The target is N-acetyl-gamma-glutamyl-phosphate reductase from Gammaproteobacteria, and the binder is an antibody Fv.

Target sequence: MLNTLIVGASGYAGAELVTYVNRHPDMTITALTVSAQSNDAGKLISDLHPQLKGIVDLPLQPMSDISEFSGGVDVVFLRHRA

Starting Fv, VH then VL, each numbered sequentially from its own first residue: VH: EVKLEESGGGLVQPGGSMKLSCAASGFPFSLLDMDWVRQSPEKGLEWVAEIASKADGYAIHYAESVKGRFTVSRDDSKSSVYLQMNSLRAEDTGIYYCSGSALLYWGQGTLVTVSA VL: QVVLTQSPGIMSASPGEKVTITCSASSSVSYMYWFQQKPGTSPKLWIYSTSNLASGVPARFRGSGSGTSYSLTISRMEAEDAATYYCQQYDDDSDTFGGGTKLEIK

Predicted complex (target, then binder):
């Protein structure tokens, strides 16, 4: 099971990556991040993308809020202009 | 494992044209933002162009130094991204890398030499 | 556009020495990224989002900074750390790279 971090996760491309990782048998989402200045910090990804409600209800966090990576991160996806 | 492989580099005269290709595998290509980055001894690494994933509407951006001369495109059905380079100049000489997911994944590069 | 200035351009370090490479931005940026490149190979993501080590990067590496001032530090230089290091940011209009720092082993 690969622990996966998605950086810059709030947009439509982030939602597609979330969907892909959630369906993947060998991956799990560890955290979803946004920039420190994002208006989306603190919201759930499912609040921005209702098709994810009840499926992936994870918070969008500033990178500083997850500086203590418990269990490690195996895979990182980076997004431009998140 | 994501793999990126560039092709199409070579020798070209100033004012000439060349098209680079990059084939991707190991990840659903439509989910990747794709970039071209070049490298020369004089300028080091220089970002050239990006083309966003399908979900971001394939949005395109260029470095100012190449606007109007270079065109980036992608074909998700072939898992490929392309760079059409026109009106080439000596300063365009370098190794051209294909890169994905905000420069997380890199190909091995293809050499472009613009010389009379 | 944000200009990234790396210092020094070239440096040497003996095994076991602490190494610090700096990257200054012409205007404030949110995060800095670092790439390692060895001759004949492609750049590798080394540090992402200022302080997070990429997969497989030795724990002797550290990234730090904020605003316009960022650094990459090696606590104890090893021969395998000899490489060129680039800082990079992707805010607003376009990606930009620093000019690189060539780190040599003495």

Nothing here was measured: the structures and the effects on binding are all the output of a structure prediction model.

The first design carried the substitutions F27A in VH and D95Q in VL, and the pair was predicted to be destabilizing for binding. In the starting Fv, Phe27 in CDR-H1 lay against the target's Leu17, Tyr20 and Phe77, while Asp95 in CDR-L3 made only slight contact with the target's His80. With both changes the model no longer placed the Fv reliably, so there were no new contacts to read. Alanine probably offered too little nonpolar surface to replace phenylalanine, although D95Q could have contributed. The starting Fv remained the incumbent.

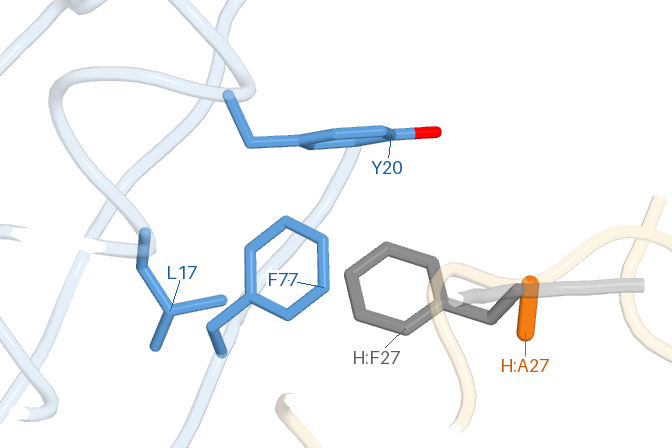
Close-up of F27A in VH, with the old side chain in gray, the new one in orange and the target's Leu17, Tyr20 and Phe77 in blue. Dashes in these pictures mark polar contacts in a single prediction; the text follows the consensus of the predictions, so the two can differ.

The next design combined D33A and S101N, both in VH, and the computed binding call was a gain, and a large one. Asp33 in CDR-H1 had formed a salt bridge with the target's Arg79, and Ala33 made no lasting contact. Ser101 in CDR-H3 had used its side chain to hydrogen-bond the backbone of the target's Leu78. Asn101 kept that bond, added one to the backbone of Val76 and lay against Phe77. Phe27 let go of the target, while Pro28 and Leu32 in the same loop picked up Phe77, and Leu32 also reached Leu17. The longer amide side chain of asparagine plausibly helped, but the two substitutions were not separated. This design became the incumbent.

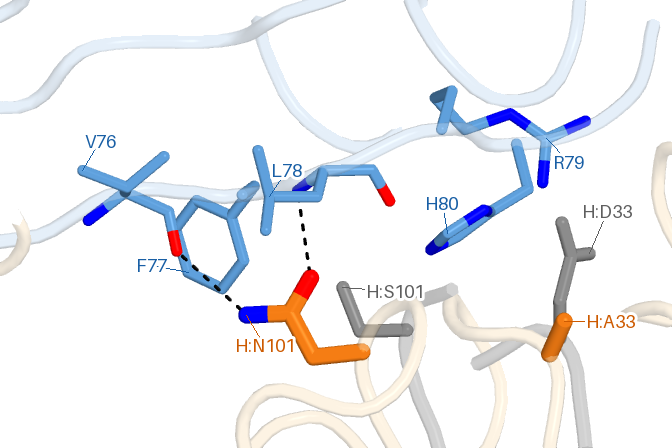
Close-up of S101N and D33A in VH, with the target's Val76, Phe77, Leu78, Arg79 and His80.

A102G in VH and Y90R in VL, compared with the incumbent, were together predicted to enhance affinity for the target. Ala102 in CDR-H3 had rested on the target's Leu78 and His80, and Gly102 made only glancing contact with them. In CDR-L3, Tyr90 had touched both His80 and Arg81, whereas Arg90 kept only His80. Elsewhere, VH Asp35 gained a hydrogen bond to His80, VL Tyr31 settled on Ser35, and VL Asn52 reached Ile66. The direct contacts at the two changed positions shrank, so they do not explain the gain. The pair was carried forward as the new incumbent.

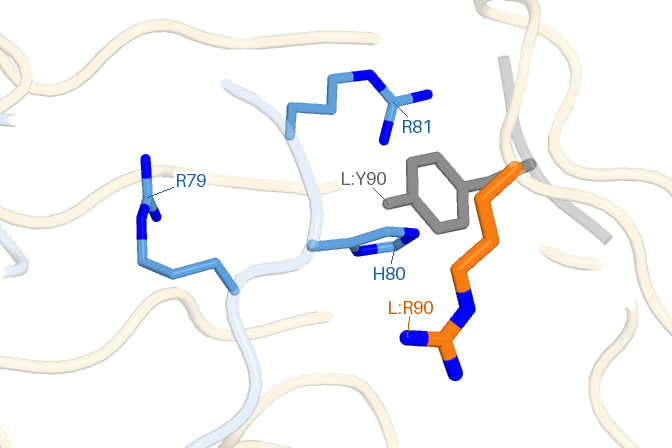
Close-up of Y90R in VL, with the target's Arg79, His80 and Arg81.

L31R in VH and Y31L in VL were then built into the incumbent, and toward the target the result was modelled as the weaker binder. Leu31 in CDR-H1 had sat against the target's helical Leu17 and Tyr20. Arg31 kept both, touched Glu16 and hydrogen-bonded its backbone. In CDR-L1, Tyr31 had covered Ser35 and Met63 and bonded the backbone of Ala36 through its side chain; Leu31 held none of this. A charged side chain may suit the nonpolar surface of Leu17 poorly, but the VL change came with it and the cause stays open. The incumbent stood.

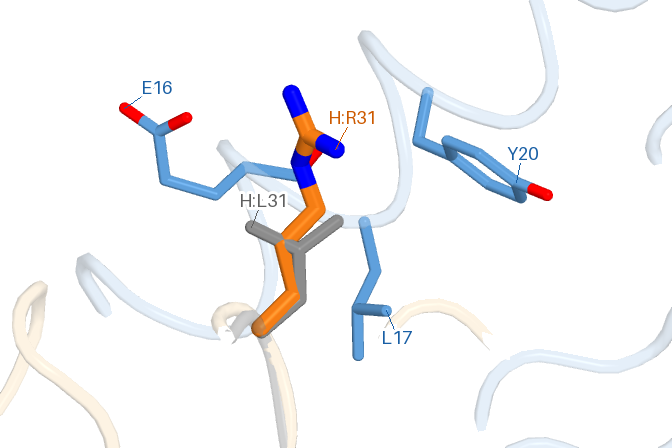
Close-up of L31R in VH, with the target's Glu16, Leu17 and Tyr20.

With Y31D and R90Y made together in VL, binding to the target was expected to be left about where it was. Asp31 lost every steady contact that Tyr31 had made with the target's Ser35, Ala36 and Met63. Tyr90, the residue of the starting Fv, still lay against His80, as Arg90 had. VH Asp35 lost its hydrogen bond to His80, and VL Asn52 moved from Ile66 to Met63. Both arginine and tyrosine can lie flat on a histidine ring, which may be why position 90 accepted either. The incumbent was kept.

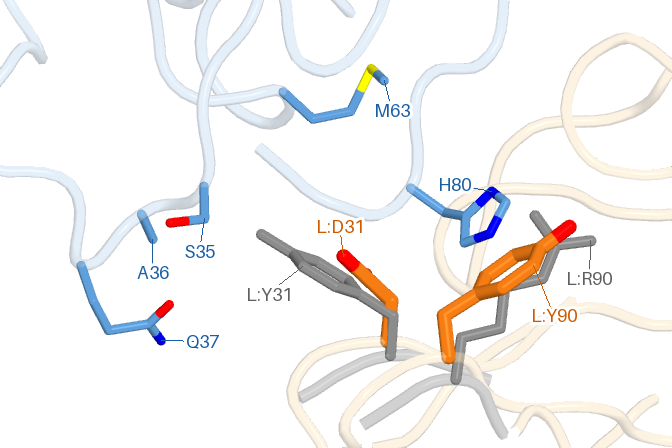
Close-up of R90Y and Y31D in VL, with the target's Ser35, Ala36, Gln37, Met63 and His80.

The following design held E50L and A55I, both in CDR-H2 of VH, and was predicted to be strongly destabilizing for binding. Glu50 had formed a salt bridge with the target's Arg81 while also touching His80; Leu50 kept only His80. Ile55 made the same contacts as Ala55, with Tyr12 and Ala13. New contacts with the target's Ala82 from VH Asp56 and His61 did not offset the loss. The likeliest reason is that leucine has no charge to pair with Arg81, though A55I was not tested apart from it. The incumbent stood.

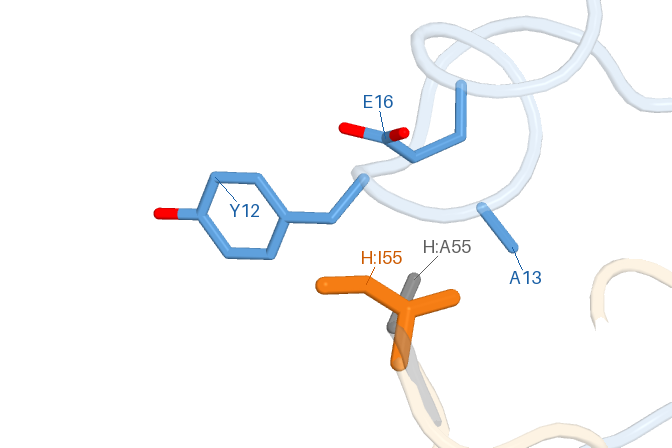
Close-up of A55I in VH, with the target's Tyr12, Ala13 and Glu16.

For N101S in VH with R90Y in VL, the predicted binding call was a loss, and a large one. Ser101 kept the side-chain hydrogen bond to the backbone of the target's Leu78 but gave up the one to Val76 and the contact with Phe77. Tyr90 again lay on His80. R90Y had also been part of the Y31D design, which showed no clear change, so suspicion falls on position 101, where serine is probably too short to make both bonds. The incumbent was unchanged.

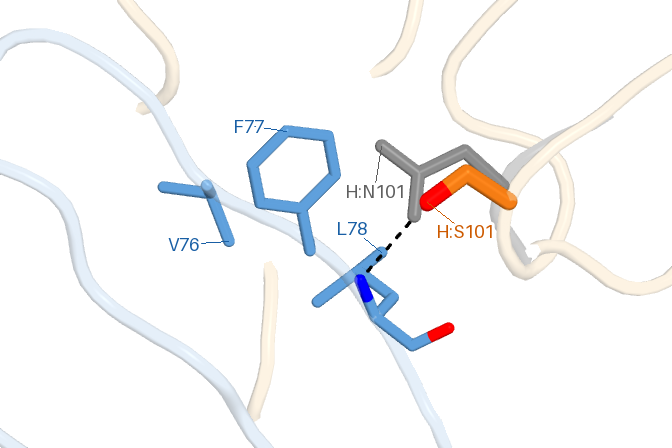
Close-up of N101S in VH, with the target's Val76, Phe77 and Leu78.

G102A in VH and D92E in VL, compared with the incumbent, were predicted to preserve affinity for the target. Ala102 in CDR-H3 rested on the target's Leu78, where Gly102 had only grazed it. In CDR-L3, Glu92 met Arg81 as lightly as Asp92 had. Small contacts from VH His61 and from VL Tyr31 and Asn52 fell away. Both substitutions were conservative in size or charge, which fits the flat result. The incumbent was retained.

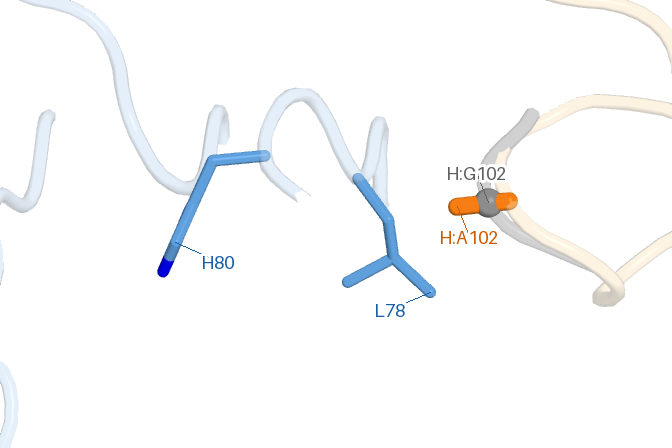
Close-up of G102A in VH, with the target's Leu78 and His80.

Y48S and D93Y, both in VL, were built into the incumbent, and toward the target the result was computed to be a far weaker binder. Tyr48, a framework residue, had covered the target's Leu5, Val76 and Leu78, and Ser48 held nothing steadily. Asp93 in CDR-L3 had formed a salt bridge with Arg81 and a hydrogen bond to it from its own backbone; Tyr93 only leaned on that arginine. Serine is small and polar, a probable mismatch for a nonpolar patch, but the lost salt bridge may have mattered too. The incumbent stood.

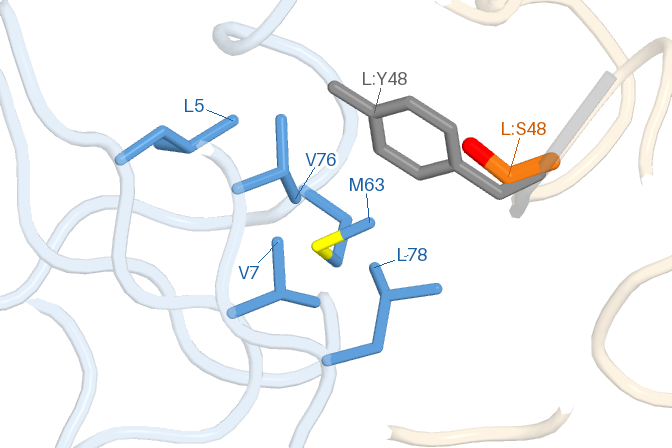
Close-up of Y48S in VL, with the target's Leu5, Val7, Met63, Val76 and Leu78.

With N101L in VH and D92Q in VL, binding to the target was expected to be badly compromised. Asn101 had joined the backbones of the target's Val76 and Leu78 through its side chain and lain against Phe77, while Asp92 had only brushed Arg81. The model could not settle on a placement for this design, so no replacement contacts can be described. Leucine cannot hydrogen-bond through its side chain, which probably counted for more than the change at the lightly engaged Asp92. The incumbent was kept.

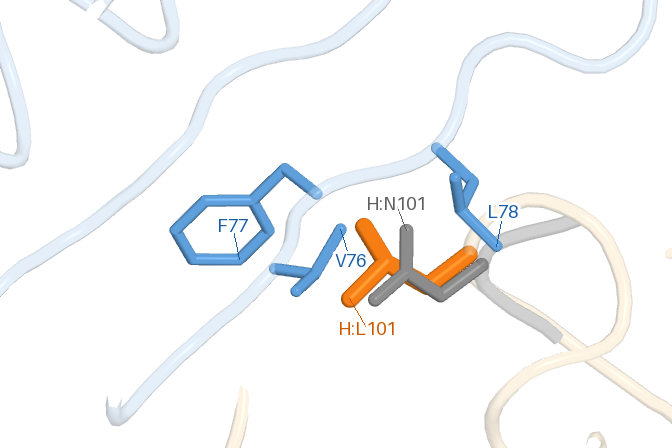
Close-up of N101L in VH, laid onto the earlier design's pose, with the target's Val76, Phe77 and Leu78.

The next design paired S53A with G102D, both in VH, and was predicted to be strongly destabilizing for binding. Ser53 in CDR-H2 had little contact with the target's Ala13, and Ala53 had none that lasted. Asp102 in CDR-H3 gained a good deal: it lay against Leu78, Arg79 and His80 and hydrogen-bonded the backbone of His80. At the same time, VH Asp35 lost its own bond to His80. The added contacts run against the outcome; perhaps a charged side chain is costly beside Leu78. The incumbent stood.

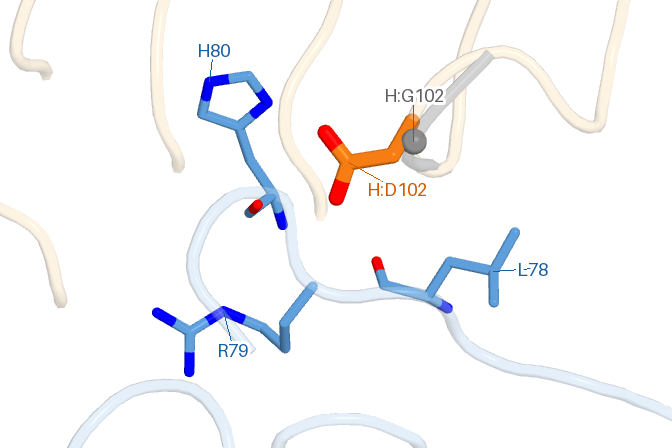
Close-up of G102D in VH, with the target's Leu78, Arg79 and His80.

For P28I and Y105W, both in VH, the modelled binding call was a loss. Pro28 in CDR-H1 had touched the target's Tyr20 and Phe77, and Ile28 kept only Tyr20. Tyr105 in CDR-H3 had skimmed Val76 and Phe77, and Trp105 no longer met either in a lasting way. Reduced nonpolar contact with Phe77 is a plausible reason, with neither substitution singled out. The incumbent was unchanged.

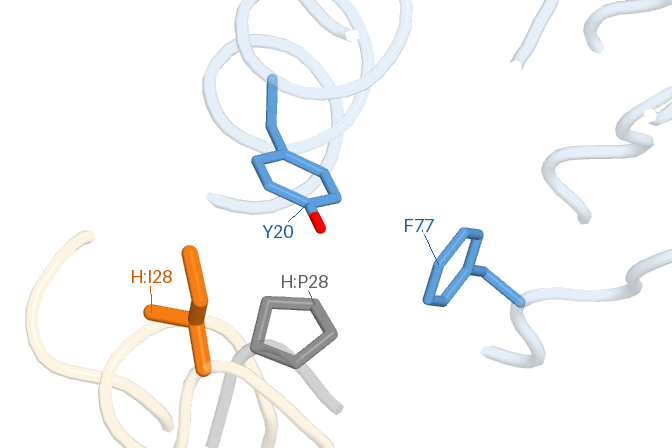
Close-up of P28I in VH, with the target's Tyr20 and Phe77.

L31P and D56S in VH, compared with the incumbent, were predicted to reduce affinity for the target by a large margin. Leu31 in CDR-H1 had lain on the target's Leu17 and Tyr20, and Asp56 in CDR-H2 had formed a salt bridge with Arg79. The model found no dependable placement for the altered Fv. Serine carries no charge to pair with Arg79, which probably hurt, but proline at position 31 could have done as much. The incumbent was retained.

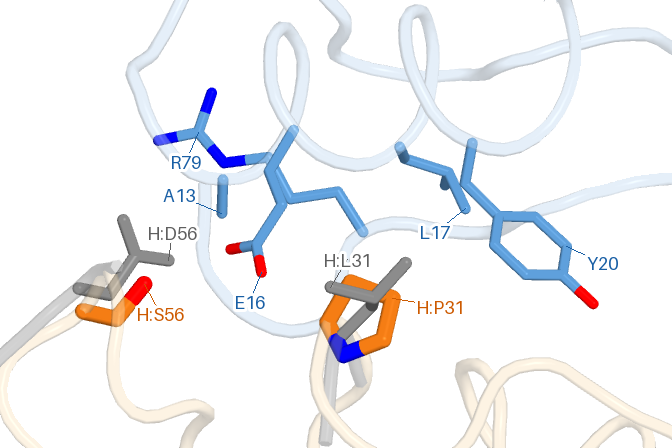
Close-up of L31P and D56S in VH, with the target's Ala13, Glu16, Leu17, Tyr20 and Arg79.

N52Y and D93M in VL were built into the incumbent, and toward the target the result was modelled as neither clearly stronger nor clearly weaker. Asn52 in CDR-L2 had touched Ile66; Tyr52 instead covered Met63 and hydrogen-bonded its backbone. Met93 lost the salt bridge with Arg81 but kept the hydrogen bond from its own backbone. The aromatic contact at position 52 may have paid for the lost charge pair. The incumbent stood.

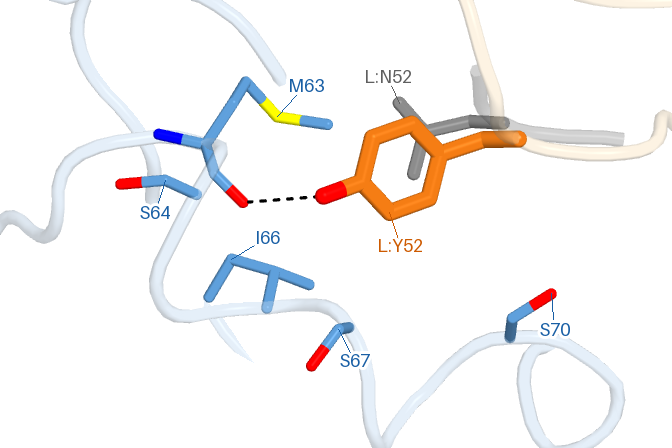
Close-up of N52Y in VL, with the target's Met63, Ser64, Ile66, Ser67 and Ser70.

With G102N and L104F made in CDR-H3 of VH, binding to the target was expected to be severely compromised. Asn102 lay on the target's Leu78 and hydrogen-bonded its backbone, where Gly102 had made slight contact. Phe104 pressed on Val76 and Leu78, which Leu104 had only grazed. Against this, VH Asp35 lost its bond to His80, and VL Tyr48 lost Leu78. Larger side chains may have disturbed these neighbors, though the contacts do not prove it. The incumbent was kept.

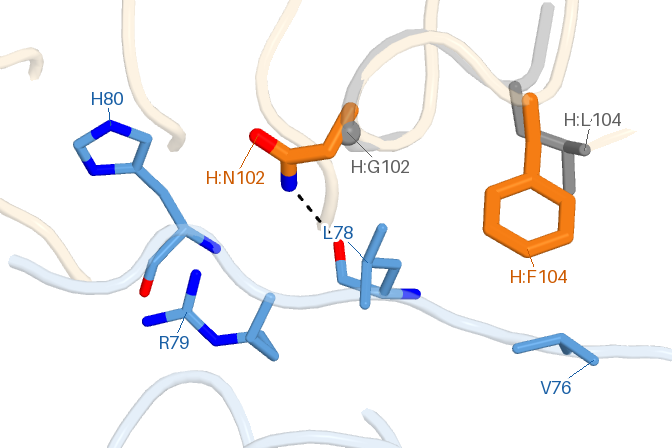
Close-up of G102N and L104F in VH, with the target's Val76, Leu78, Arg79 and His80.

Another design joined N52F and A54I, both in CDR-L2 of VL, and was predicted to be stabilizing for binding. Phe52 spread over the target's Met63, Ile66, Ser67 and Glu68, where Asn52 had touched Ile66 alone. Ile54 brushed Val76, which Ala54 had not reached. VH Asp56 added a hydrogen bond to the backbone of Ala13, while VL Tyr31 gave up Ser35 and Ala36. The broad nonpolar face of phenylalanine plausibly suits Met63 and Ile66, with any share from Ile54 unresolved. This design replaced the incumbent.

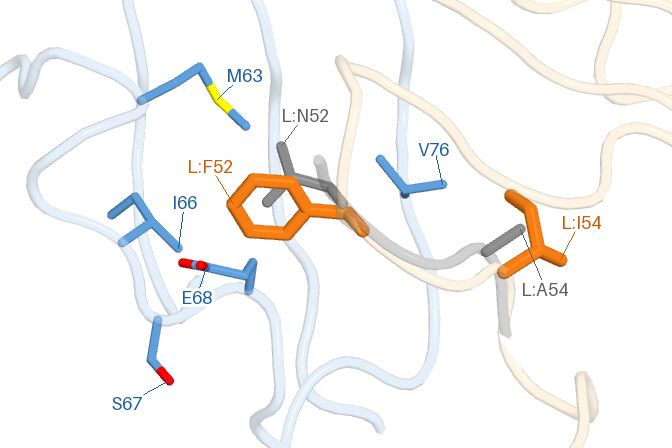
Close-up of N52F and A54I in VL, with the target's Met63, Ile66, Ser67, Glu68 and Val76.

That last design was the overall best, predicted to bind far more strongly than the starting Fv, with D33A, S101N and A102G in VH and N52F, A54I and Y90R in VL: VH: EVKLEESGGGLVQPGGSMKLSCAASGFPFSLLAMDWVRQSPEKGLEWVAEIASKADGYAIHYAESVKGRFTVSRDDSKSSVYLQMNSLRAEDTGIYYCSGNGLLYWGQGTLVTVSA VL: QVVLTQSPGIMSASPGEKVTITCSASSSVSYMYWFQQKPGTSPKLWIYSTSFLISGVPARFRGSGSGTSYSLTISRMEAEDAATYYCQQRDDDSDTFGGGTKLEIK

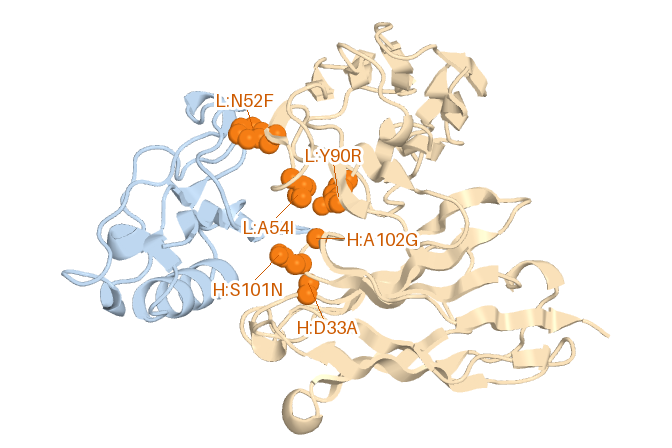
The whole final complex, with the target in pale blue, the binder in pale orange and the side chains that differ from the start as orange spheres.

Taken together, the predictions favor a binder that meets this target with three kinds of side chain. The first is acidic, facing the target's arginines: VH Glu50 and VL Asp93 and Asp95 pair with Arg81, and VH Asp56 with Arg79. Losing the charge at VH 50 or 56 went with large predicted losses, each alongside another change. Not every acid was needed, since D33A sat in a much improved pair and D93M in a neutral one.

The second is asparagine at VH 101, whose side chain bonds the backbones of Val76 and Leu78; designs with serine or leucine there fell far behind. The third is nonpolar or aromatic: VH Pro28, Leu31 and Leu32 against Leu17, Tyr20 and Phe77, VL Tyr48 over Leu5, Val76 and Leu78, and an aromatic residue at VL 52 over Met63, with phenylalanine in the better of the two pairs tried.

VH 102 is best kept small. Glycine and alanine looked interchangeable, while the designs with aspartate or asparagine fared much worse despite added contacts. VL 90 accepted arginine or tyrosine, and VL 31 tolerated aspartate in one pairing. What to avoid, on these predictions, is an uncharged residue at VH 50 or 56, serine at VL 48, proline or arginine at VH 31, and trusting a new contact near His80 that costs VH Asp35 its own. Because every design changed two positions, these remain likely readings, not isolated effects.